The target was an NAD-dependent epimerase/dehydratase family protein from Bacteroidota, possibly a single domain of it.

Target sequence: MKYLVTGGAGFIGSNIAEELLRRGENVRILDNFATGKRENIADIKPSLEKEGKGEHFNKLEVVEGDIRSYHIVRDAVDGVDFILHQAALPSVPRSVKDPLTTDEVNVAGTLNVLNAAKDCRVKRIVYPVK

Starting nanobody (VHH), numbered sequentially along the chain: QVQLVESGGGLVQAGGSLRLSCAASGISDNPNAAGWYRQAPGKERELVAGIKRGGTSPYYADSVKGRFTISRDNAKNTVYLQMNSLKPEDTAVYYCAALLRGKRLYVYWGQGTQVTVSS

Modelled complex:
């Protein structure tokens, strides 16, 4: 199966990608590297090598891009079976006063992912559970 | 049912120490990865420290390096955050997050524990 991990250069997202690769799945990471780190991705290979699965790292594709761009998201979702959407953390309750925030941008990016998933007939989207 | 339960928060004077615990219940295996995040009022949640299966060095945010230590006790399915030399700017709700070792690759979050550092 082919998985898209948005936010896959983050701490949690890179560990999801690593586990999928350990299982022998094909993985695409989409991350804009604003908070994501290339080291998190690079650390996957030696981790797989410790279990004799270093060749599974070849199933990883990294796409640098921002979920706020629909065409980037649409291209990244194309041909994917499952999306693990980690680029948006669970929101806190808003108290009020501040109007336009990074949270509103993340909502627009999440809508792009949902619309692209619908257009590409993705089988399942998974979000963080609380 | 899976739950992450944080404990160990409270009120402490600047320069003091606290140890946070994150106990995972409803599972039999240690997490693939676990992290401590914090969120102060009006700010975005940020990663403070992270630890993963496989023995790689833990991650620390620059603002806490040398003061905080993340560790785990595999026998208790518990992750700890030792916080030393606390500063007022460390005041936040601290959340535990974990990637569990299931086929479904679920990420769980705790309810949070308040840490307040008075000057």
């Amino acid at each position: 199966m082919k998985y898209l991990v948005t936010g896959g250069a983050g701490f949690i997202g890179s560990n999801i990608a690593e586990e999928l690769l350990r299982r022998g799945e094909n993985v695409r990471i989409l991350d804009n590297f604003a908070t994501g780190k290339r080291e998190n991705i690079a650390d996957i290979k030696p981790s797989l090598e410790k279990e004799g699965k270093g060749e599974h790292f070849n199933k990883l594709e990294v796409v640098e891009g921002d979920i706020r761009s629909y065409h980037i998201v649409r291209d990244a979702v194309d041909g994917v079976d499952f999306i693990l959407h980690q680029a948006a953390l669970p929101s806190v309750p808003r108290s009020v006063k501040d109007p336009l925030t990074t949270d509103e941008v993340n909502v627009a990016g999440t809508l792009n992912v949902l619309n692209a998933a619908k257009d590409c007939r993705v089988k399942r989207i998974v979000y963080p559970v609380k | 049912q899976v739950q992450l339960v944080e404990s160990g928060g409270g009120l402490v004077q600047a320069g003091g120490s606290l140890r946070l615990s994150c106990a995972a219940s409803g599972i039999s295996d240690n997490p693939n990865a676990a992290g401590w995040y914090r969120q102060a009022p009006g700010k975005e949640r940020e990663l403070v420290a992270g630890i993963k299966r496989g023995g790689t060095s833990p991650y620390y945010a620059d603002s806490v390096k040398g003061r905080f230590t993340i560790s785990r006790d595999n026998a208790k399915n518990t992750v700890y955050l030792q916080m030393n030399s606390l500063k007022p700017e460390d005041t936040a709700v601290y959340y535990c997050a974990a990637l569990l070792r299931g086929k479904r690759l679920y990420v769980y979050w705790g309810q949070g524990t308040q840490v307040t550092v008075s000057s």

All structures and outcomes here were computed, and none was tested in an experiment.

## Variant 1: Y108F

Y108F, in the binder's CDR3, was expected to leave binding about as it was. Tyrosine and phenylalanine both rested against target V129, suggesting that this contact did not need the hydroxyl. The starting design remained the running best.

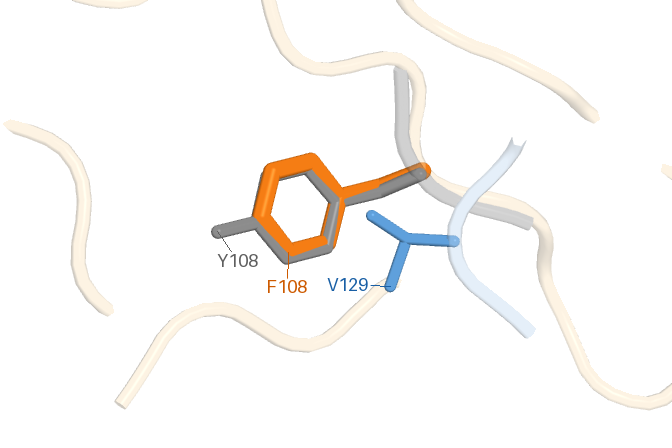
Y108F beside target V129, with the old side chain in gray, the new one in orange and target residues in blue. The close-ups each come from a single predicted structure, whose polar contacts are dashed; the description keeps to bonds found in a majority of the models.

## Variant 2: L105N

With L105N in CDR3, predicted binding was far worse. The leucine had lain against target E19, L20 and R23, and the variant could not be placed reliably on the target. A polar amide was probably a poor substitute against L20 and the aliphatic stems of its charged neighbors. Leucine stayed.

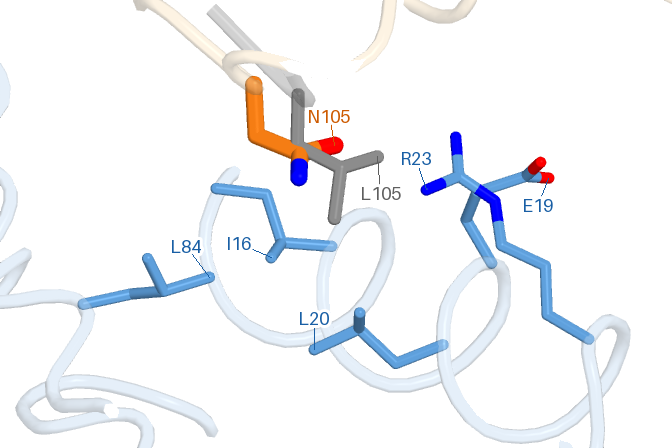
L105N with target I16, E19, L20, R23 and L84.

## Variant 3: G50L and G102E

This variant paired G50L in CDR2 with G102E in CDR3, and its predicted affinity fell far below the running best. Binder G50 had only grazed target F11, while the backbone of G102 had hydrogen-bonded to target R23. No dependable binding mode emerged. Replacing glycine can crowd a surface or restrict a loop, but the effects of the two mutations could not be separated. Neither was kept.

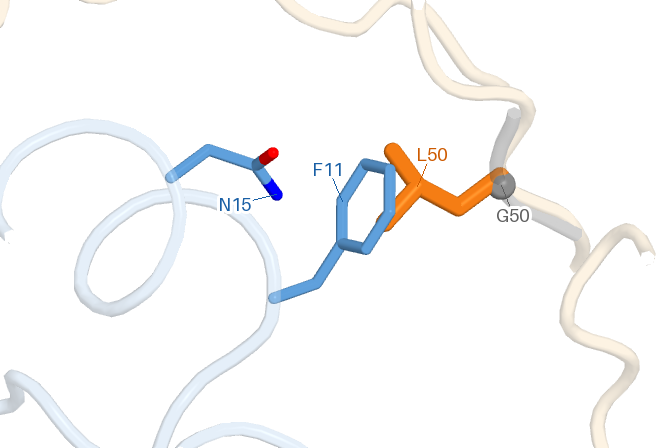
G50L laid onto the earlier design's pose, with target F11 and N15.

## Variant 4: I51V and L105P

I51V in CDR2 and L105P in CDR3 together seemed to hurt modelled binding. Binder position 51 remained at the fringe of target F11. Proline at 105 met target L84 in place of the leucine's partners E19, L20 and R23. The binder shifted, gaining a hydrogen bond from its N32 to target E19 and losing one from its Y59 to target K37. Proline's short reach was a plausible cause, though it was not tested alone. Both mutations were dropped.

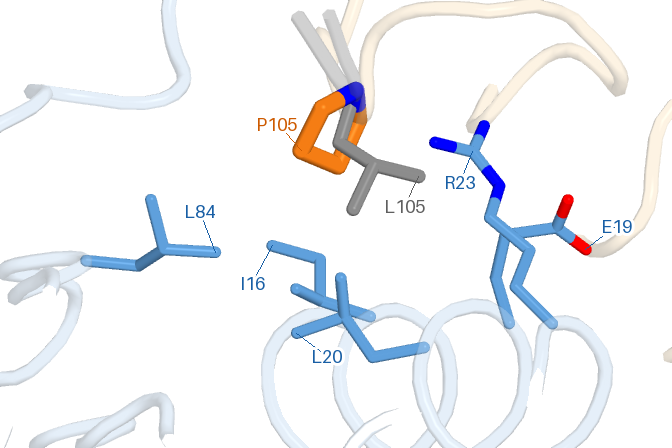
L105P with target I16, E19, L20, R23 and L84.

## Variant 5: K103M and Y108V

The CDR3 pair K103M and Y108V was expected to weaken binding. Binder position 103 lost its backbone hydrogen bond to target R23, and valine at 108 did not hold the tyrosine's contact with target V129. The bond from binder Y59 to target K37 also disappeared. Either mutation could have been responsible, and neither was retained.

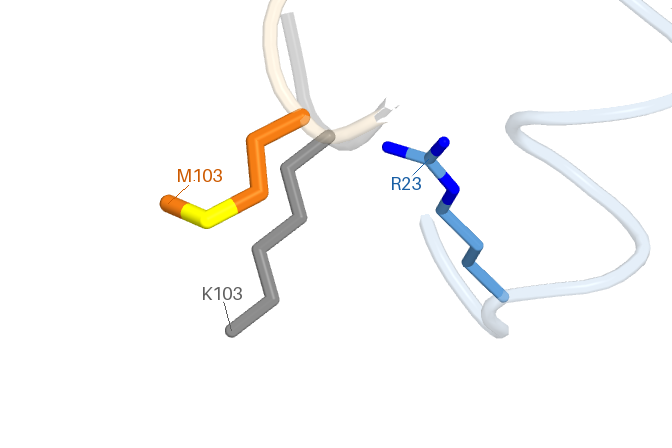
K103M beside target R23.

## Variant 6: G50Y

The G50Y variant bound worse in the predictions. Where glycine had hardly reached target F11, tyrosine pressed against it and hydrogen-bonded to target N40. The binder moved, however: its A33 and K52 left target N15, its Y59 lost target K37, and its R101 approached the like-charged target R22. The ring apparently made room for itself at the expense of existing contacts, and it was not kept.

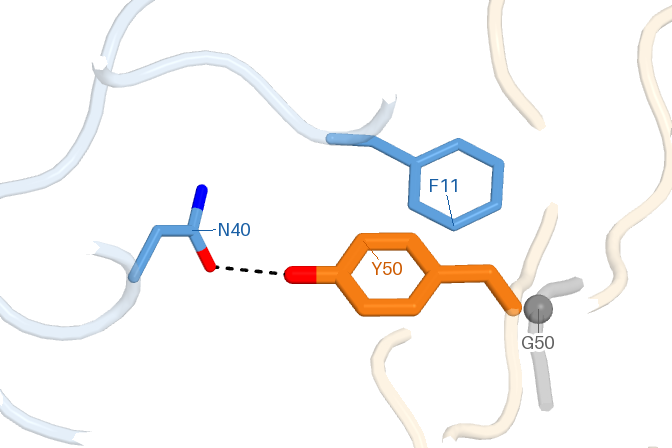
G50Y with target F11 and N40.

## Variant 7: G55S

With G55S in CDR2, predicted affinity rose above the running best. Neither glycine nor serine made a lasting contact with the target. The one gain was in CDR3, where binder R104 settled against target R124, so the contacts did not readily explain the result. G55S was carried forward in the new running best.

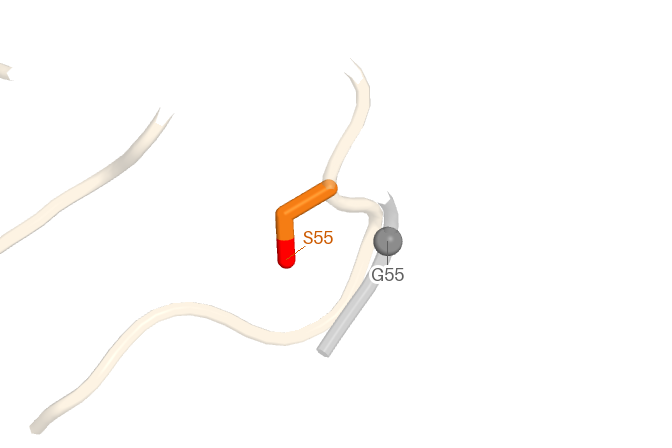
G55S, with no target residue near enough to be drawn.

## Variant 8: G50H

G50H seemed to hurt modelled binding severely. Histidine lay against target F11, as did binder Y37, but binder Y59 lost its bond to target K37 and binder R104 left target R124. As with tyrosine, a ring here probably disturbed the fit elsewhere. Glycine stayed.

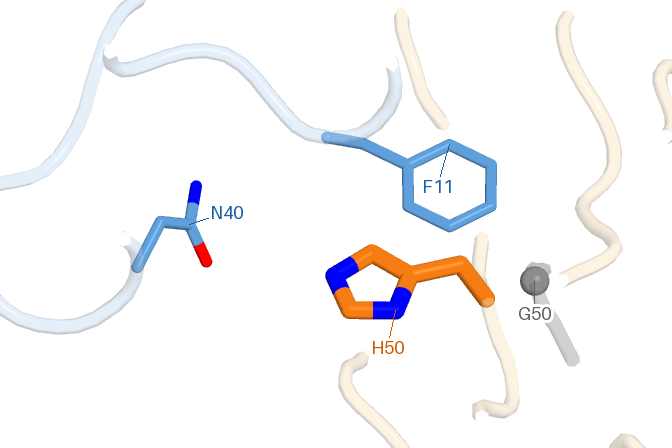
G50H with target F11 and N40.

## Variant 9: N32H and G35I

N32H and G35I, both in CDR1, were expected to weaken binding greatly. Binder N32 had brushed target E19, and G35 had brushed target F11. With both enlarged, the complex had no trustworthy arrangement. Crowding near F11 was one possibility, but the histidine could also have contributed. The pair was discarded.

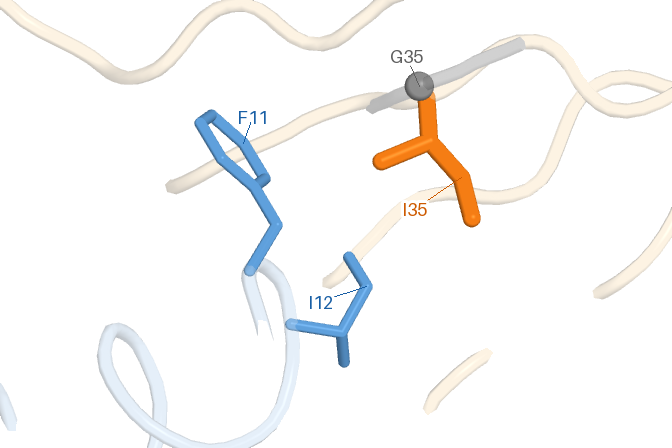
G35I with target F11 and I12.

## Variant 10: Y108S

The Y108S variant was predicted to bind worse. Serine gave up the contact with target V129, and binder R104, Y106 and V107 lost their packing against target R124, V126 and P128, respectively. Since phenylalanine had held V129 and valine had not, an aromatic ring at 108 seemed to help seat this stretch of CDR3. Tyrosine was retained.

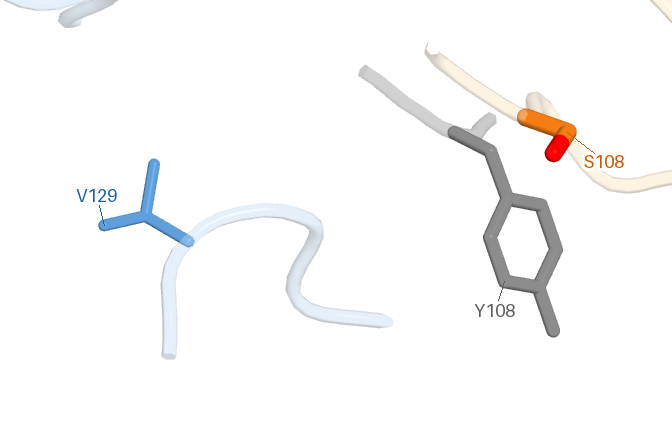
Y108S beside target V129.

## Variant 11: A34M and V107F

Combining A34M in CDR1 with V107F in CDR3 lowered predicted affinity relative to the running best. Binder position 34 stayed marginal to target F11. Valine at 107 had fitted against target I12 and P128, with a backbone hydrogen bond to target V129. Phenylalanine spread across target F11, I12, N15 and I16, and its backbone paired with target P128 and K130 instead.

The binder shifted, and its K103 and L105 lost their contacts with target R23. The larger ring may have pushed CDR3 out of register, although A34M was present too. Neither mutation was kept.

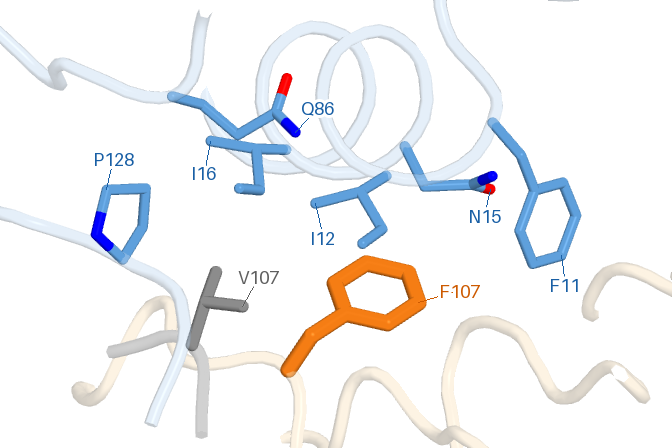
V107F with target F11, I12, N15, I16, Q86 and P128.

## Variant 12: R101M

R101M in CDR3 seemed to hurt modelled binding badly. Arginine had made no persistent target contact, whereas methionine nestled against target I16, E19 and L20 and formed a backbone hydrogen bond to target R23. Meanwhile, binder K103 lost its own bond to R23, and binder R104 left target R124. Drawing position 101 into the interface may have rearranged the loop, but the contacts did not account for so large a drop. Arginine stayed.

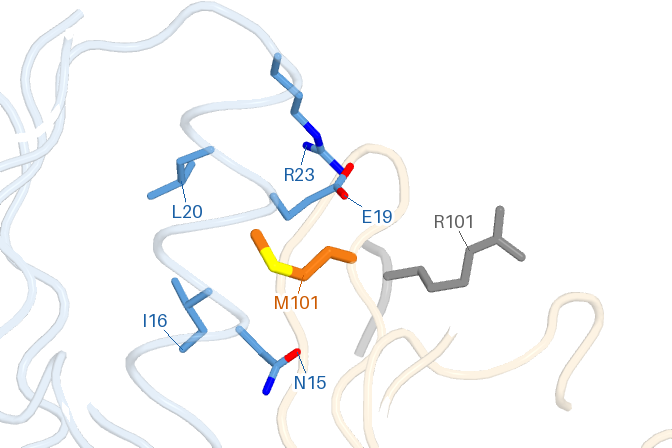
R101M with target N15, I16, E19, L20 and R23.

## Variant 13: I51Y and V107I

I51Y in CDR2 with V107I in CDR3 was expected to weaken binding sharply. Tyrosine at 51 still only skimmed target F11. Isoleucine at 107 added a contact with target I16 but lacked the backbone bond to target V129, and binder Y108 lost V129 as well. In the shifted pose, binder R53 formed salt bridges with target E19 and E51, which evidently did not compensate. Neither mutation was isolated, and neither was carried on.

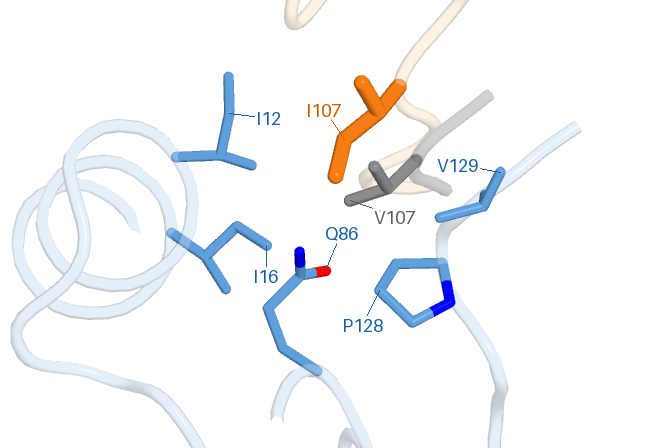
V107I with target I12, I16, Q86, P128 and V129.

## Variant 14: L99I

With L99I in CDR3, the binder was predicted to bind worse. Leucine had sat against target N15 and I16, while isoleucine met target I12 and N15. The pose changed, separating binder Y59 from target K37 and binder R104 from target R124. Both side chains are hydrophobic and equal in size, so branching nearer the backbone was the likely problem. Leucine was retained.

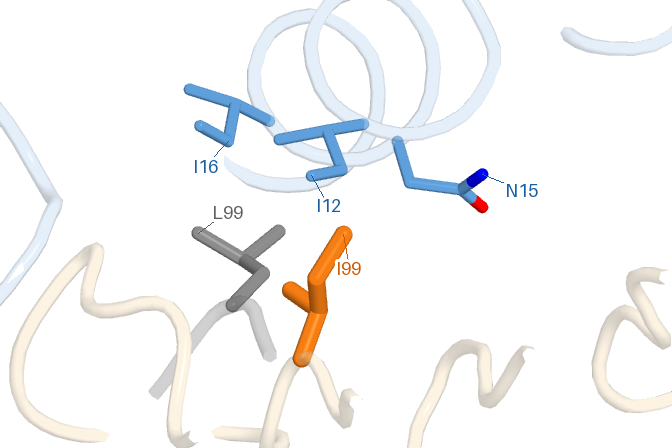
L99I with target I12, N15 and I16.

## Variant 15: R104D

For R104D in CDR3, predicted affinity decreased relative to the running best. Arginine had lain against target R124 despite their shared positive charge. Aspartate offered the opposite charge but formed no stable contact, perhaps because it was too short. The binder shifted, its V107 and W109 lost their backbone bonds to target V129, and its Y108 came away from the same residue. The mutation was dropped.

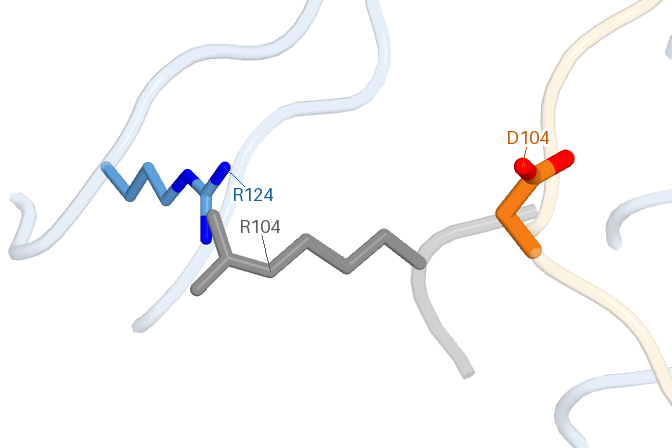
R104D beside target R124.

## Variant 16: R104E and Y106Q

R104E and Y106Q, both in CDR3, seemed to help modelled binding. Glutamate, one methylene longer than aspartate, replaced the like-charge pairing with a salt bridge to target R124. Glutamine gave up the tyrosine's contact with target V126, but hydrogen-bonded to the backbone of target Y127 and leaned on target V129. Both changes made chemical sense, and neither could be credited alone. They joined G55S in the running best.

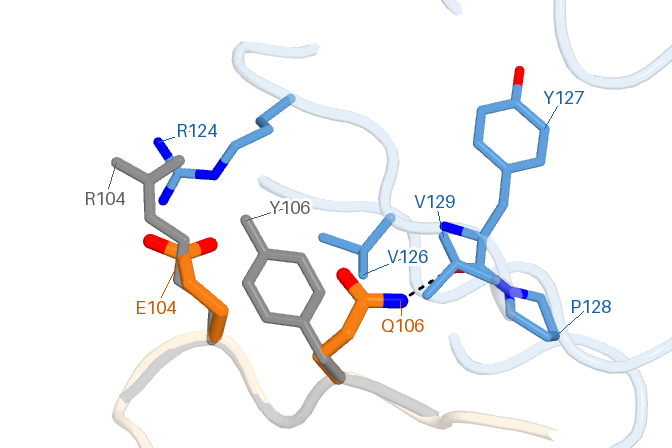
R104E and Y106Q with target R124, V126, Y127, P128 and V129.

## Variant 17: G54R

G54R in CDR2 was expected to improve binding. Glycine had made only a glancing contact with target K50. Arginine formed salt bridges with target E19 and E51 and lay along target R22, where the two acidic partners probably outweighed the repulsion.

Binder N32, Y37 and R45 gained contacts with target E19, I12 and L89, respectively. Binder K52 lost its salt bridge to target E18, and binder R53 was no longer close to target R22. G54R was added to the running best.

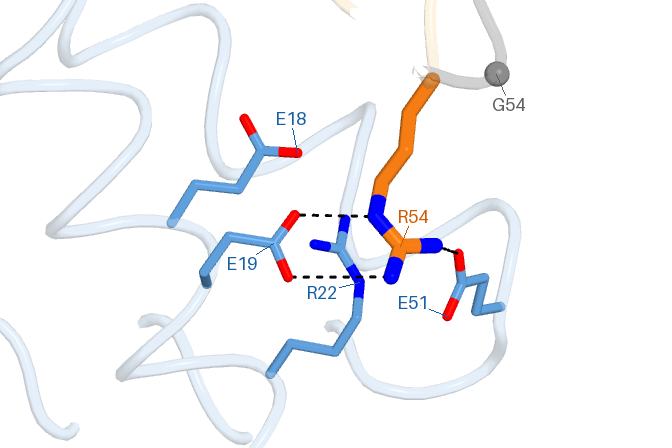
G54R with target E18, E19, R22 and E51.

## Variant 18: G50R

The G50R variant was predicted to bind far worse. Glycine had sat lightly beside target F11, and with arginine there the binder found no convincing placement. This matched the other substitutions at 50 and suggested too little room for a large side chain. Glycine was kept.

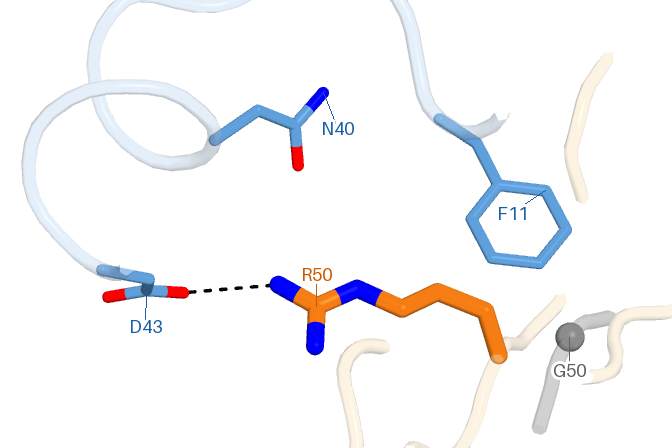
G50R with target F11, N40 and D43.

## The final design

The best design overall carried G54R, G55S, R104E and Y106Q. Its interface was modelled with confidence, and its predicted binding was far better than that of the starting design.

Final sequence: QVQLVESGGGLVQAGGSLRLSCAASGISDNPNAAGWYRQAPGKERELVAGIKRRSTSPYYADSVKGRFTISRDNAKNTVYLQMNSLKPEDTAVYYCAALLRGKELQVYWGQGTQVTVSS

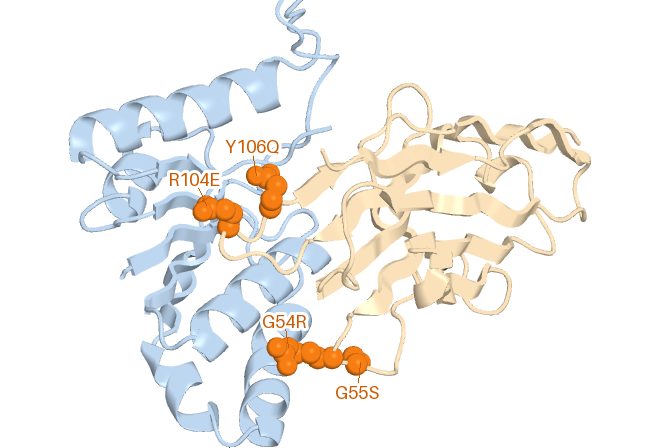
The final complex, with the target in pale blue, the binder in pale orange and side chains that differ from the start as orange spheres.

## What the predictions favored

The predictions favored a closely fitted, hydrophobic CDR3. Binder L99 lay against target N15 and I16, L105 against target E19, L20, R23 and L84, and V107 against target I12 and P128. An aromatic ring at binder 108, either tyrosine or phenylalanine, covered target V129, and binder W109 met target L89 and P90. Hydrogen bonds worth preserving ran from the backbones of binder V107 and W109 to target V129, from the backbones of binder G102 and K103 to target R23, and from binder Y59 to target K37.

Around this core, the predictions favored long side chains with complementary charge: arginine at binder 54 for target E19 and E51, and glutamate at binder 104 for target R124, the latter tested only alongside glutamine at 106. Serine at binder 55 was favored without a clear structural reason.

Near target F11, which binder A33, L47 and K52 already covered, the predictions argued against replacing glycine at binder 50 with anything bulky. They also disfavored asparagine at binder 105, isoleucine at 99, methionine at 101, aspartate at 104 and serine at 108. Both variants that enlarged binder V107 fared worse, though each carried a second mutation. New contacts generally did not pay when they came at the cost of those that held the binder in place.